The starting design is a 63-residue minibinder that lays two of its helices against a mostly helical patch of its target, a DUF1330 domain-containing protein from Pseudonocardia.

Target sequence: MHTFIELWKPRPAWLALGADERQAYLDKVGPAIGQLLAAGVEIVGWGRIEDEPDGHTGTGHRWVAVWRMPSPDEVTLLRDLVAGAGWYDYFEQVNVVSELADPEAALRDHVTV

Starting design: GRFAELLESARRNPDDFEALPFAVLYVRVALREGPEELSEEDYRDARELFRIYRERRRRYRRR

Backbone model:
Amino acid sequence: MHTFIELWKPRPAWLALGADERQAYLDKVGPAIGQLLAAGVEIVGWGRIEDEPDGHTGTGHRWVAVWRMPSPDEVTLLRDLVAGAGWYDYFEQVNVVSELADPEAALRDHVTV
Amino acid sequence: GRFAELLESARRNPDDFEALPFAVLYVRVALREGPEELSEEDYRDARELFRIYRERRRRYRRR
Repeated sequence: MHTFIELWKPRPAWLALGADERQAYLDKVGPAIGQLLAAGVEIVGWGRIEDEPDGHTGTGHRWVAVWRMPSPDEVTLLRDLVAGAGWYDYFEQVNVVSELADPEAALRDHVTV
Repeated sequence: GRFAELLESARRNPDDFEALPFAVLYVRVALREGPEELSEEDYRDARELFRIYRERRRRYRRR
């Protein structure tokens, strides 16, 4: 089970679109979500990122999506679907993939890095 | 077969990487939801479509 996290913010190209154009694009890309769910992908949640008042930890991204993938194959497929849809022309994005561990195992990994 | 049109479209459009991942997703859903409903030909076409997808992805990742 892989946790996949997307963080994104709008590029000038997205900000230049009118609301109708933005909606049309989102309507075009939305059907893939239902198909991903049918393939066994889980949406943990999507959200608006709150501003971080401490400058050490803020990323500047506006939105987050958290997914659970049944295998690495779905992570690869999601990446390709997003790229193929032209998403990165409109959004600057960071992707994170992890098999989450309990905190003790994760901290042990810090010692051996 | 059920996947024949998807496979034909992928072959006819050798530079496409917009529709191809979507076609792969469709096939994966079909394999998950109703494997007993698929013929030998359907499985053969699915494997070929996945092969094309992997090959084309390598080309696009090199860019």

Along binder helix 2, Pro21, Phe22, Val24, Leu25 and Val29 cover a largely nonpolar target surface that includes Ala32, Leu36, Ala39, Leu77 and Leu81. Binder Phe17 rests on target Asp80, binder Arg32 meets target Ala39, and binder Arg28 forms salt bridges with target Asp73 and Glu74. From helix 3, Tyr53, Arg57 and Arg61 converge on target Asp80.

All structures and binding effects described here are computed, and only experiments could confirm them. Each design is compared with the baseline, the best design up to that point.

## Design 1: E18L, R28H, R61K

The mutations evaluated are E18L, R28H and R61K, and the result is predicted to be a looser binder than the baseline. In the starting complex, binder Glu18 only grazes target Gly84, while Arg28 and Arg61 form salt bridges with the target's acids. The variant cannot be placed reliably. Lost charge pairing is a plausible cause, but the three mutations cannot be separated, and none is kept.

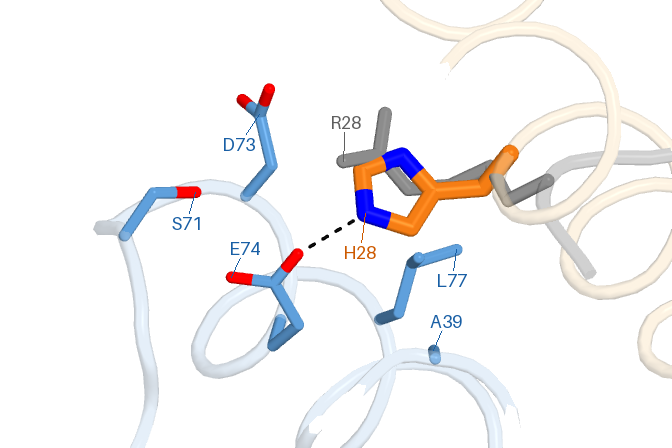
R28H is shown near target Ser71, Asp73, Glu74 and Leu77, with the old side chain in gray, the new one in orange and target residues in blue. Dashes in these pictures mark polar contacts in a single prediction; some don't hold up in repeat predictions, and the text doesn't count them.

## Design 2: E18I, V29A, G34N

Once E18I, V29A and G34N are adopted, the binder is predicted to bind more tightly. Ile18 packs against target Leu81, Gly84 and Ala85, a nonpolar patch that glutamate hardly used. The smaller Ala29 keeps target Ala39 but gives up Ala38, and loop position 34 makes no lasting contact with either side chain. Nearby, binder Phe22 gains target Gln35 and Leu36 as Leu25 leaves them for Ala39. The added hydrophobic packing may explain the gain, though no mutation is tested alone. All three enter the baseline.

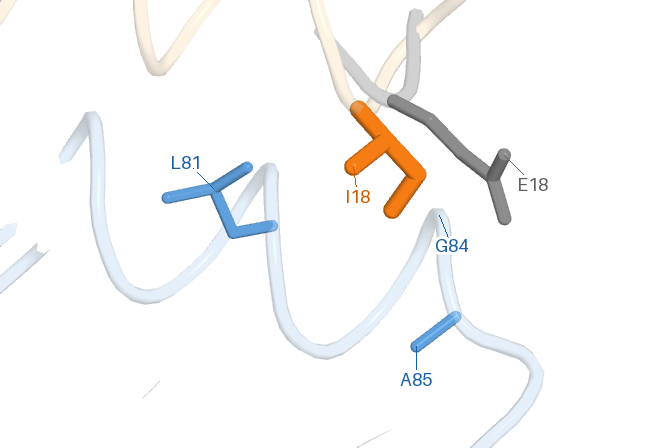
E18I is shown with target Leu81, Gly84 and Ala85, the old binder laid onto the new pose.

## Design 3: R61H

The interaction made by the R61H variant keeps roughly the predicted strength of the baseline. In this baseline, binder Arg61 no longer holds a steady contact with the target. Histidine adds a hydrogen bond to target Asp80, while binder Ile18 loses target Leu81. The new bond brings no evident net benefit, and Arg61 stays.

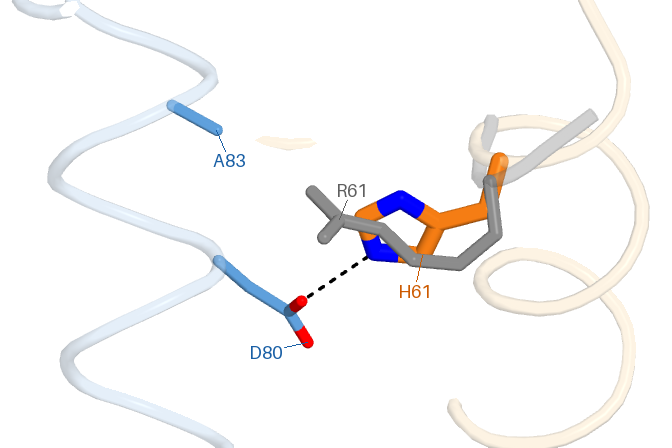
R61H is shown with target Asp80 and Ala83.

## Design 4: R28H

Once R28H is made on its own, the binder is expected to grip the target far more loosely. Binder Arg28 hydrogen-bonds to target Ser71 and pairs with both Asp73 and Glu74, whereas the variant yields no dependable pose. Histidine is shorter and mostly uncharged at neutral pH, so it probably cannot serve both acids. The baseline is retained.

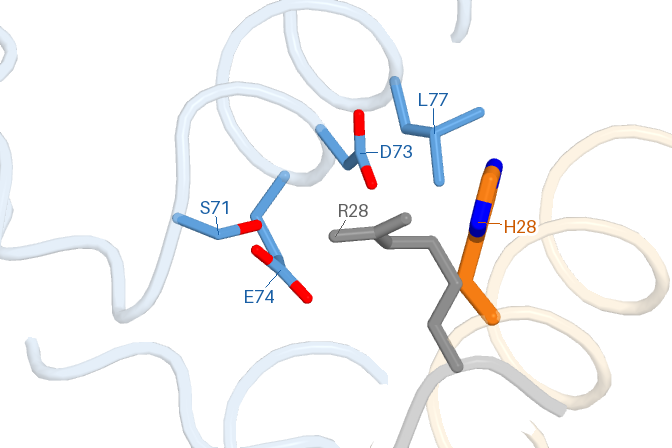
R28H is shown with target Ser71, Asp73, Glu74 and Leu77.

## Design 5: R61Y

With R61Y, the modelled hold on the target tightens. Replacing the unengaged arginine, binder Tyr61 both hydrogen-bonds to target Asp80 and packs against it. Histidine also made a hydrogen bond and also cost the contact between binder Ile18 and target Leu81, so the packing of the larger ring is the likely difference. R61Y is carried forward.

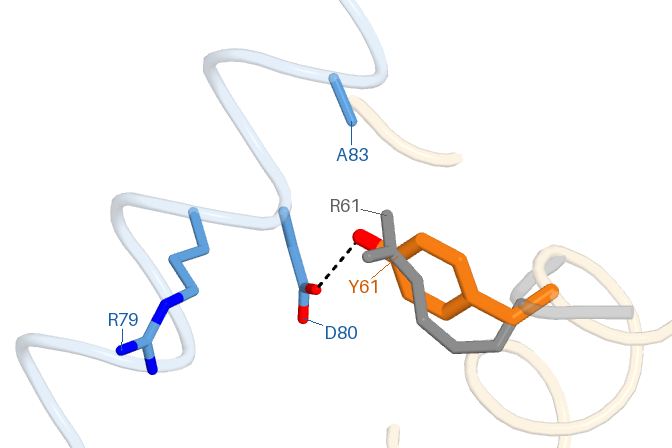
R61Y is shown with target Arg79, Asp80 and Ala83.

## Design 6: Y61N

The mutation evaluated is Y61N, and it gives a looser predicted binder than the baseline. Asparagine can donate hydrogen bonds but appears too short to reach target Asp80, and both the bond and the packing of binder Tyr61 disappear. Binder Ile18 recovers target Leu81 and Ala85 without making up the loss. Tyr61 stays.

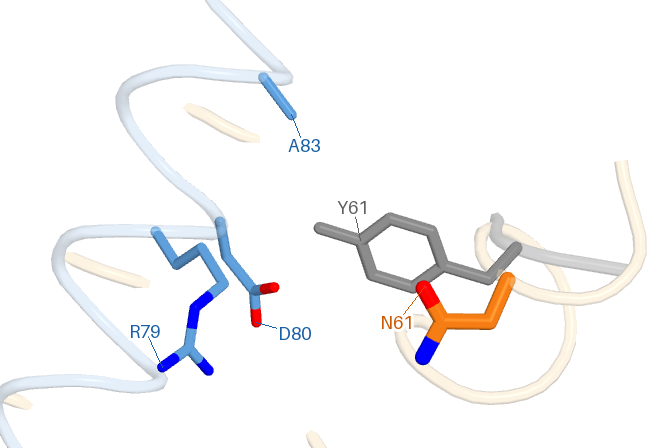
Y61N is shown with target Arg79, Asp80 and Ala83.

## Design 7: F22Y

Once F22Y is adopted, the binder is computed to bind much more loosely. Binder Phe22 sits among target Ala32, Gln35, Leu36 and Leu81, and the tyrosine variant has no well-defined placement. The added hydroxyl may crowd this mostly nonpolar site or be buried without a partner. Phe22 is kept.

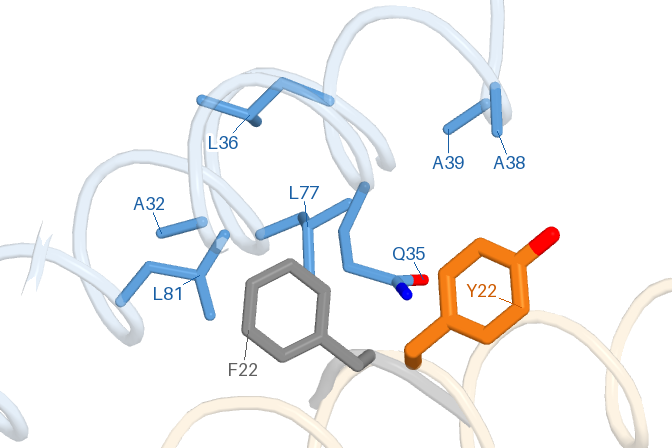
F22Y is shown with target Ala32, Gln35, Leu36 and Leu81 and their neighbors.

## Design 8: F17I

The interaction made by the F17I variant loses much of its predicted strength. Binder Phe17 packs only on target Asp80, yet with isoleucine the binder's position becomes uncertain. That lone contact does not explain so large an effect, although a branched side chain may be a poor substitute for a flat ring here. The mutation is dropped.

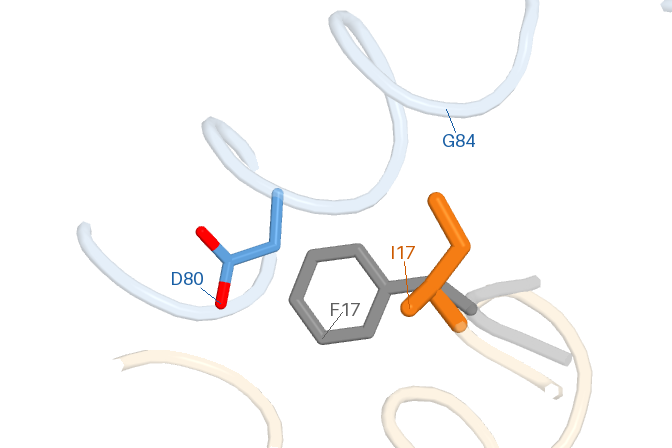
F17I is shown with target Asp80 and Gly84.

## Design 9: F22L, L25F, A29G

Once F22L, L25F and A29G are made, the binder is expected to grip about as tightly as the baseline does. Leu22 keeps target Gln35 and finds Leu77, but gives up Ala32, Leu36 and Leu81. Phe25 retains target Ala39, Glu74 and Leu77 and adds Asp73, while Gly29 loses Ala39. The pose shifts, moving binder Phe17 from target Asp80 to Gly84 and Ala85. The larger side chain at 25 may offset the smaller ones at 22 and 29, but the baseline is unchanged.

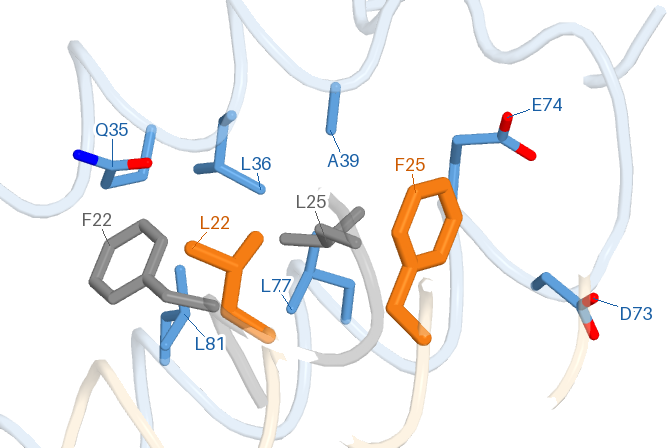
L25F and F22L are shown with target Gln35, Leu36, Ala39, Asp73, Glu74, Leu77 and Leu81.

## Design 10: L25K

With L25K, the predicted hold on the target loosens sharply. Binder Leu25 packs on target Ala39, Glu74 and Leu77, and lysine trades all of this for a salt bridge with Glu74. The binder shifts, and its Phe17, Ile18 and Phe22 each lose a contact. An ion pair seems poor compensation for nonpolar packing in the middle of the interface, and Leu25 stays.

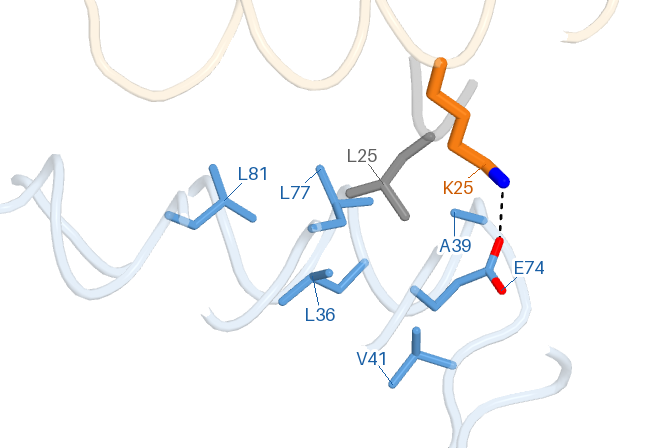
L25K is shown with target Leu36, Ala39, Val41, Glu74, Leu77 and Leu81.

## Design 11: A29L, R32E, Y53F

The mutations evaluated are A29L, R32E and Y53F, and the result is a far looser predicted binder. In the baseline, binder Arg32 hydrogen-bonds to the backbone of target Ala39, packs on Pro70 and pairs with Glu74. Glu32 instead lies near the like charge of target Asp73. In the displaced pose, Leu29 leaves target Ala39 and only brushes Asp73, and Phe53 loses target Leu77 along with the hydrogen bond to Asp80. Any of these could contribute, and none is kept.

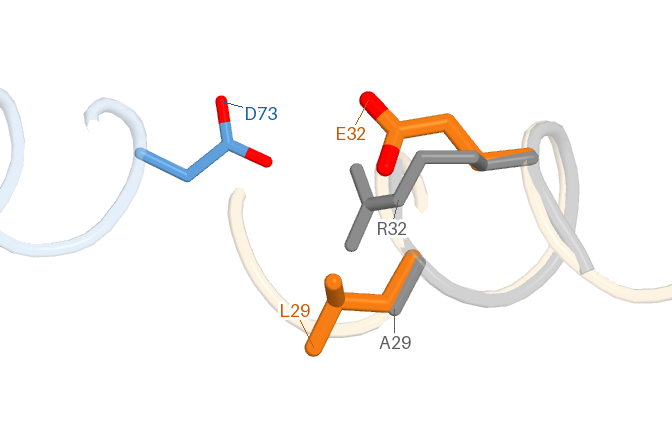
R32E and A29L are shown with target Asp73, the old binder laid onto the new pose.

## Design 12: R28A

Once R28A is adopted, the binder is predicted to bind far more loosely. Alanine has neither the reach nor the charge with which binder Arg28 engages target Ser71, Asp73 and Glu74, and no reliable complex emerges. Since even a small, neutral replacement fares poorly, the arginine's own contacts appear to matter. Arg28 is retained.

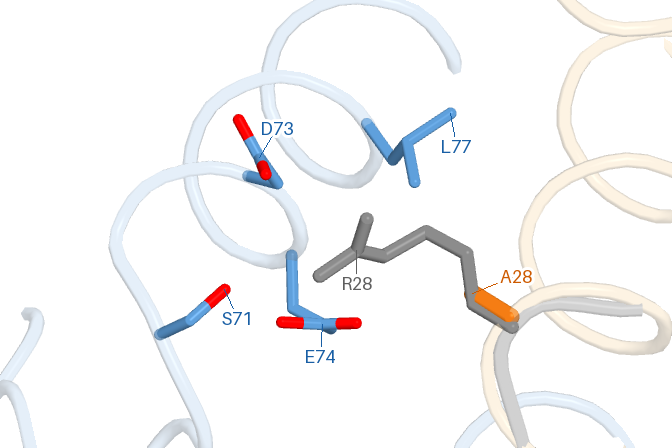
R28A is shown with target Ser71, Asp73, Glu74 and Leu77, the variant laid onto the baseline pose.

## Design 13: R28D

The interaction made by the R28D variant loses computed strength against the baseline. Binder Asp28 forfeits the salt bridges and the hydrogen bond, and brings a negative charge close to target Asp73. The binder slides, taking its Phe17 off target Asp80. The loss is milder than with alanine or histidine, which the contacts do not explain. The baseline stands.

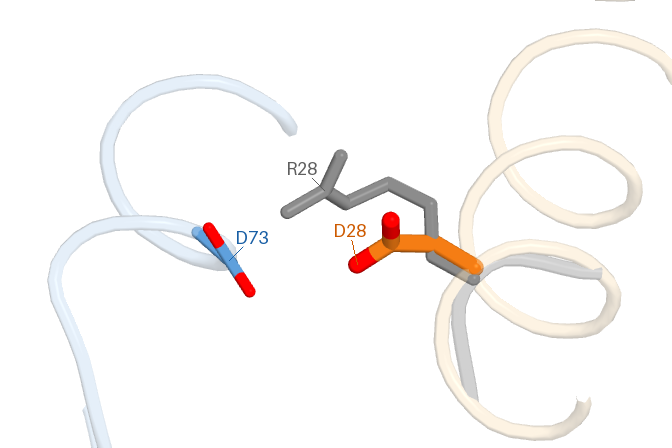
R28D is shown with target Asp73, the old binder laid onto the new pose.

## Design 14: P21A

Once P21A is made, the binder is expected to grip the target much more loosely. Binder Pro21 packs against target Leu81, and the alanine variant finds no convincing pose. Alanine generally suits a helix better than proline, but it offers less nonpolar surface and may leave this site underfilled. The mutation is not kept.

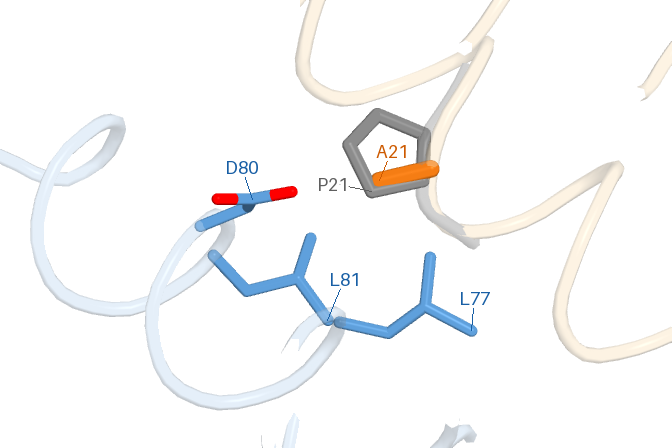
P21A is shown with target Leu77, Asp80 and Leu81.

## Design 15: R32E

With R32E alone, the modelled hold loosens greatly. Glutamate cannot donate the hydrogen bond that binder Arg32 makes to the backbone of target Ala39, and it would repel target Glu74 rather than pair with it. The binder's placement is left unresolved. This mutation could by itself account for the loss in design 11, and Arg32 stays.

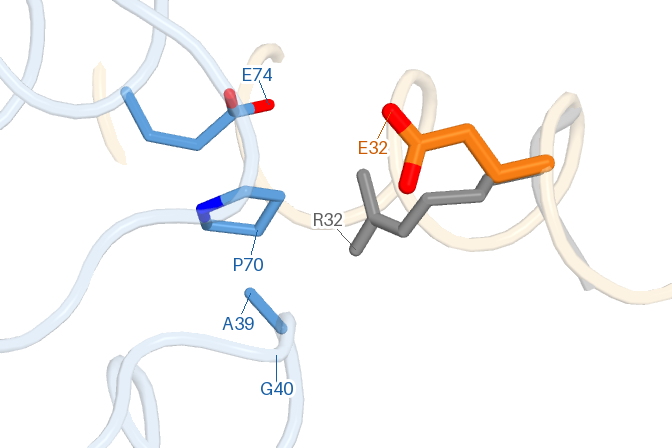
R32E is shown with target Ala39, Gly40, Pro70 and Glu74, the variant laid onto the baseline pose.

## Design 16: R32M

The mutation evaluated is R32M, and it too gives a far looser predicted binder, with no trustworthy pose. Methionine is long and flexible and might still reach target Pro70, but it offers nothing to the Ala39 backbone or the charge of Glu74. Repulsion is therefore not needed for a large loss, which suggests that the guanidinium group of binder Arg32 is what counts. It is retained.

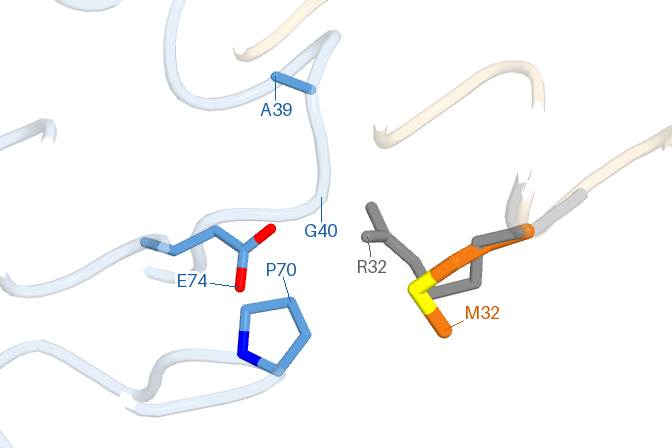
R32M is shown with target Ala39, Gly40, Pro70 and Glu74, the variant laid onto the baseline pose.

## Design 17: Y60T

Once Y60T is adopted, the binder is computed to bind much more loosely. In the baseline, binder Tyr60 hydrogen-bonds to the backbone of target Ala83. Threonine touches Ala83 but makes no such bond, presumably because its hydroxyl lies too close to its own main chain. The pose moves, and binder Phe17, Ile18 and Phe22 lose target Asp80, Gly84 and Ala32, respectively. Tyr60 stays.

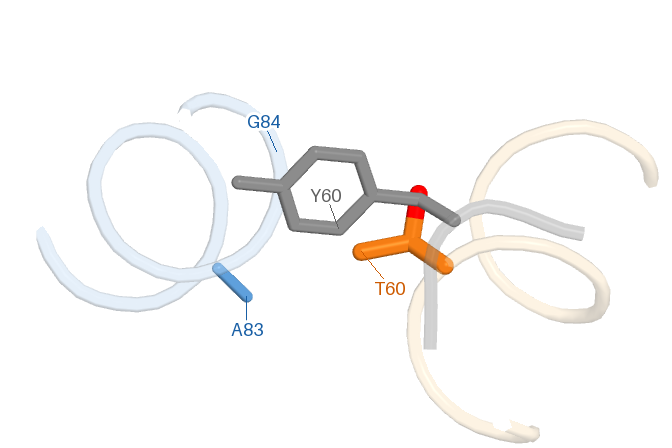
Y60T is shown with target Ala83 and Gly84, the old binder laid onto the new pose.

## Design 18: P21I

The interaction made by the P21I variant gains greatly in predicted strength. Where binder Pro21 touches only target Leu81, isoleucine spans Leu77, Asp80 and Leu81. Binder Ile18 regains target Leu81 and binder Tyr60 adds packing on Gly84, while Phe22, Leu25 and Tyr53 each give up a packing contact. Together with P21A, this suggests that the site rewards nonpolar bulk more than proline's rigid ring. P21I is carried forward.

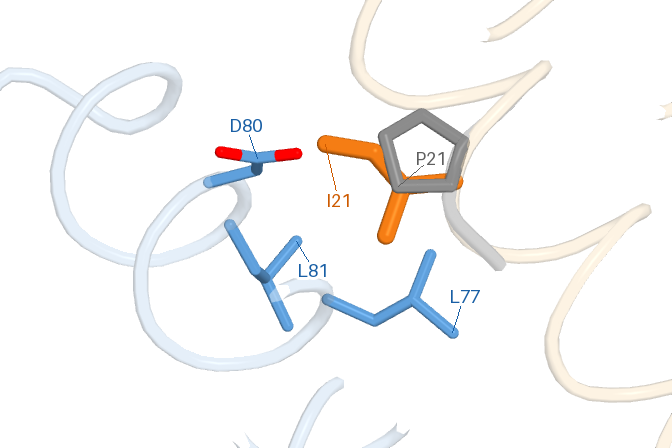
P21I is shown with target Leu77, Asp80 and Leu81.

## The final design and what the target favors

Design 18 is the best overall, carrying E18I, P21I, V29A, G34N and R61Y. Its interface is modelled with confidence, and it is predicted to bind far better than the starting design.

Final design: GRFAELLESARRNPDDFIALIFAVLYVRAALRENPEELSEEDYRDARELFRIYRERRRRYYRR

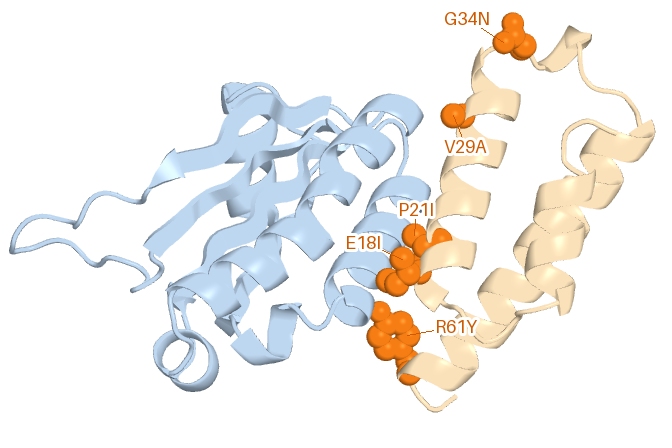
The whole final complex is shown with the target in pale blue, the binder in pale orange and the side chains that differ from the start as orange spheres.

The predictions favor a well-filled hydrophobic center on binder helix 2, laid over target Leu77 and Leu81 and the neighboring target helix. Binder position 21 does best with the bulk of isoleucine, and positions 22 and 25 need nonpolar side chains, with phenylalanine and leucine serving well. Phenylalanine is preferred to isoleucine at 17. Ile18 and Ala29 fit this face, though their individual contributions are unknown.

Around that center, the predictions favor long side chains that reach polar partners. Binder Arg28 and Arg32 engage target Asp73 and Glu74 and add hydrogen bonds to Ser71 and the Ala39 backbone. On binder helix 3, Tyr53, Arg57 and Tyr61 surround target Asp80, while Tyr60 bonds to the backbone of target Ala83. At 61, a ring that both packs and hydrogen-bonds does best.

The changes to avoid, on these predictions, are a hydroxyl on the ring at binder position 22, a charge at 25, a smaller side chain at 21, short polar residues at 60 or 61, and neutral or acidic replacements for Arg28 or Arg32.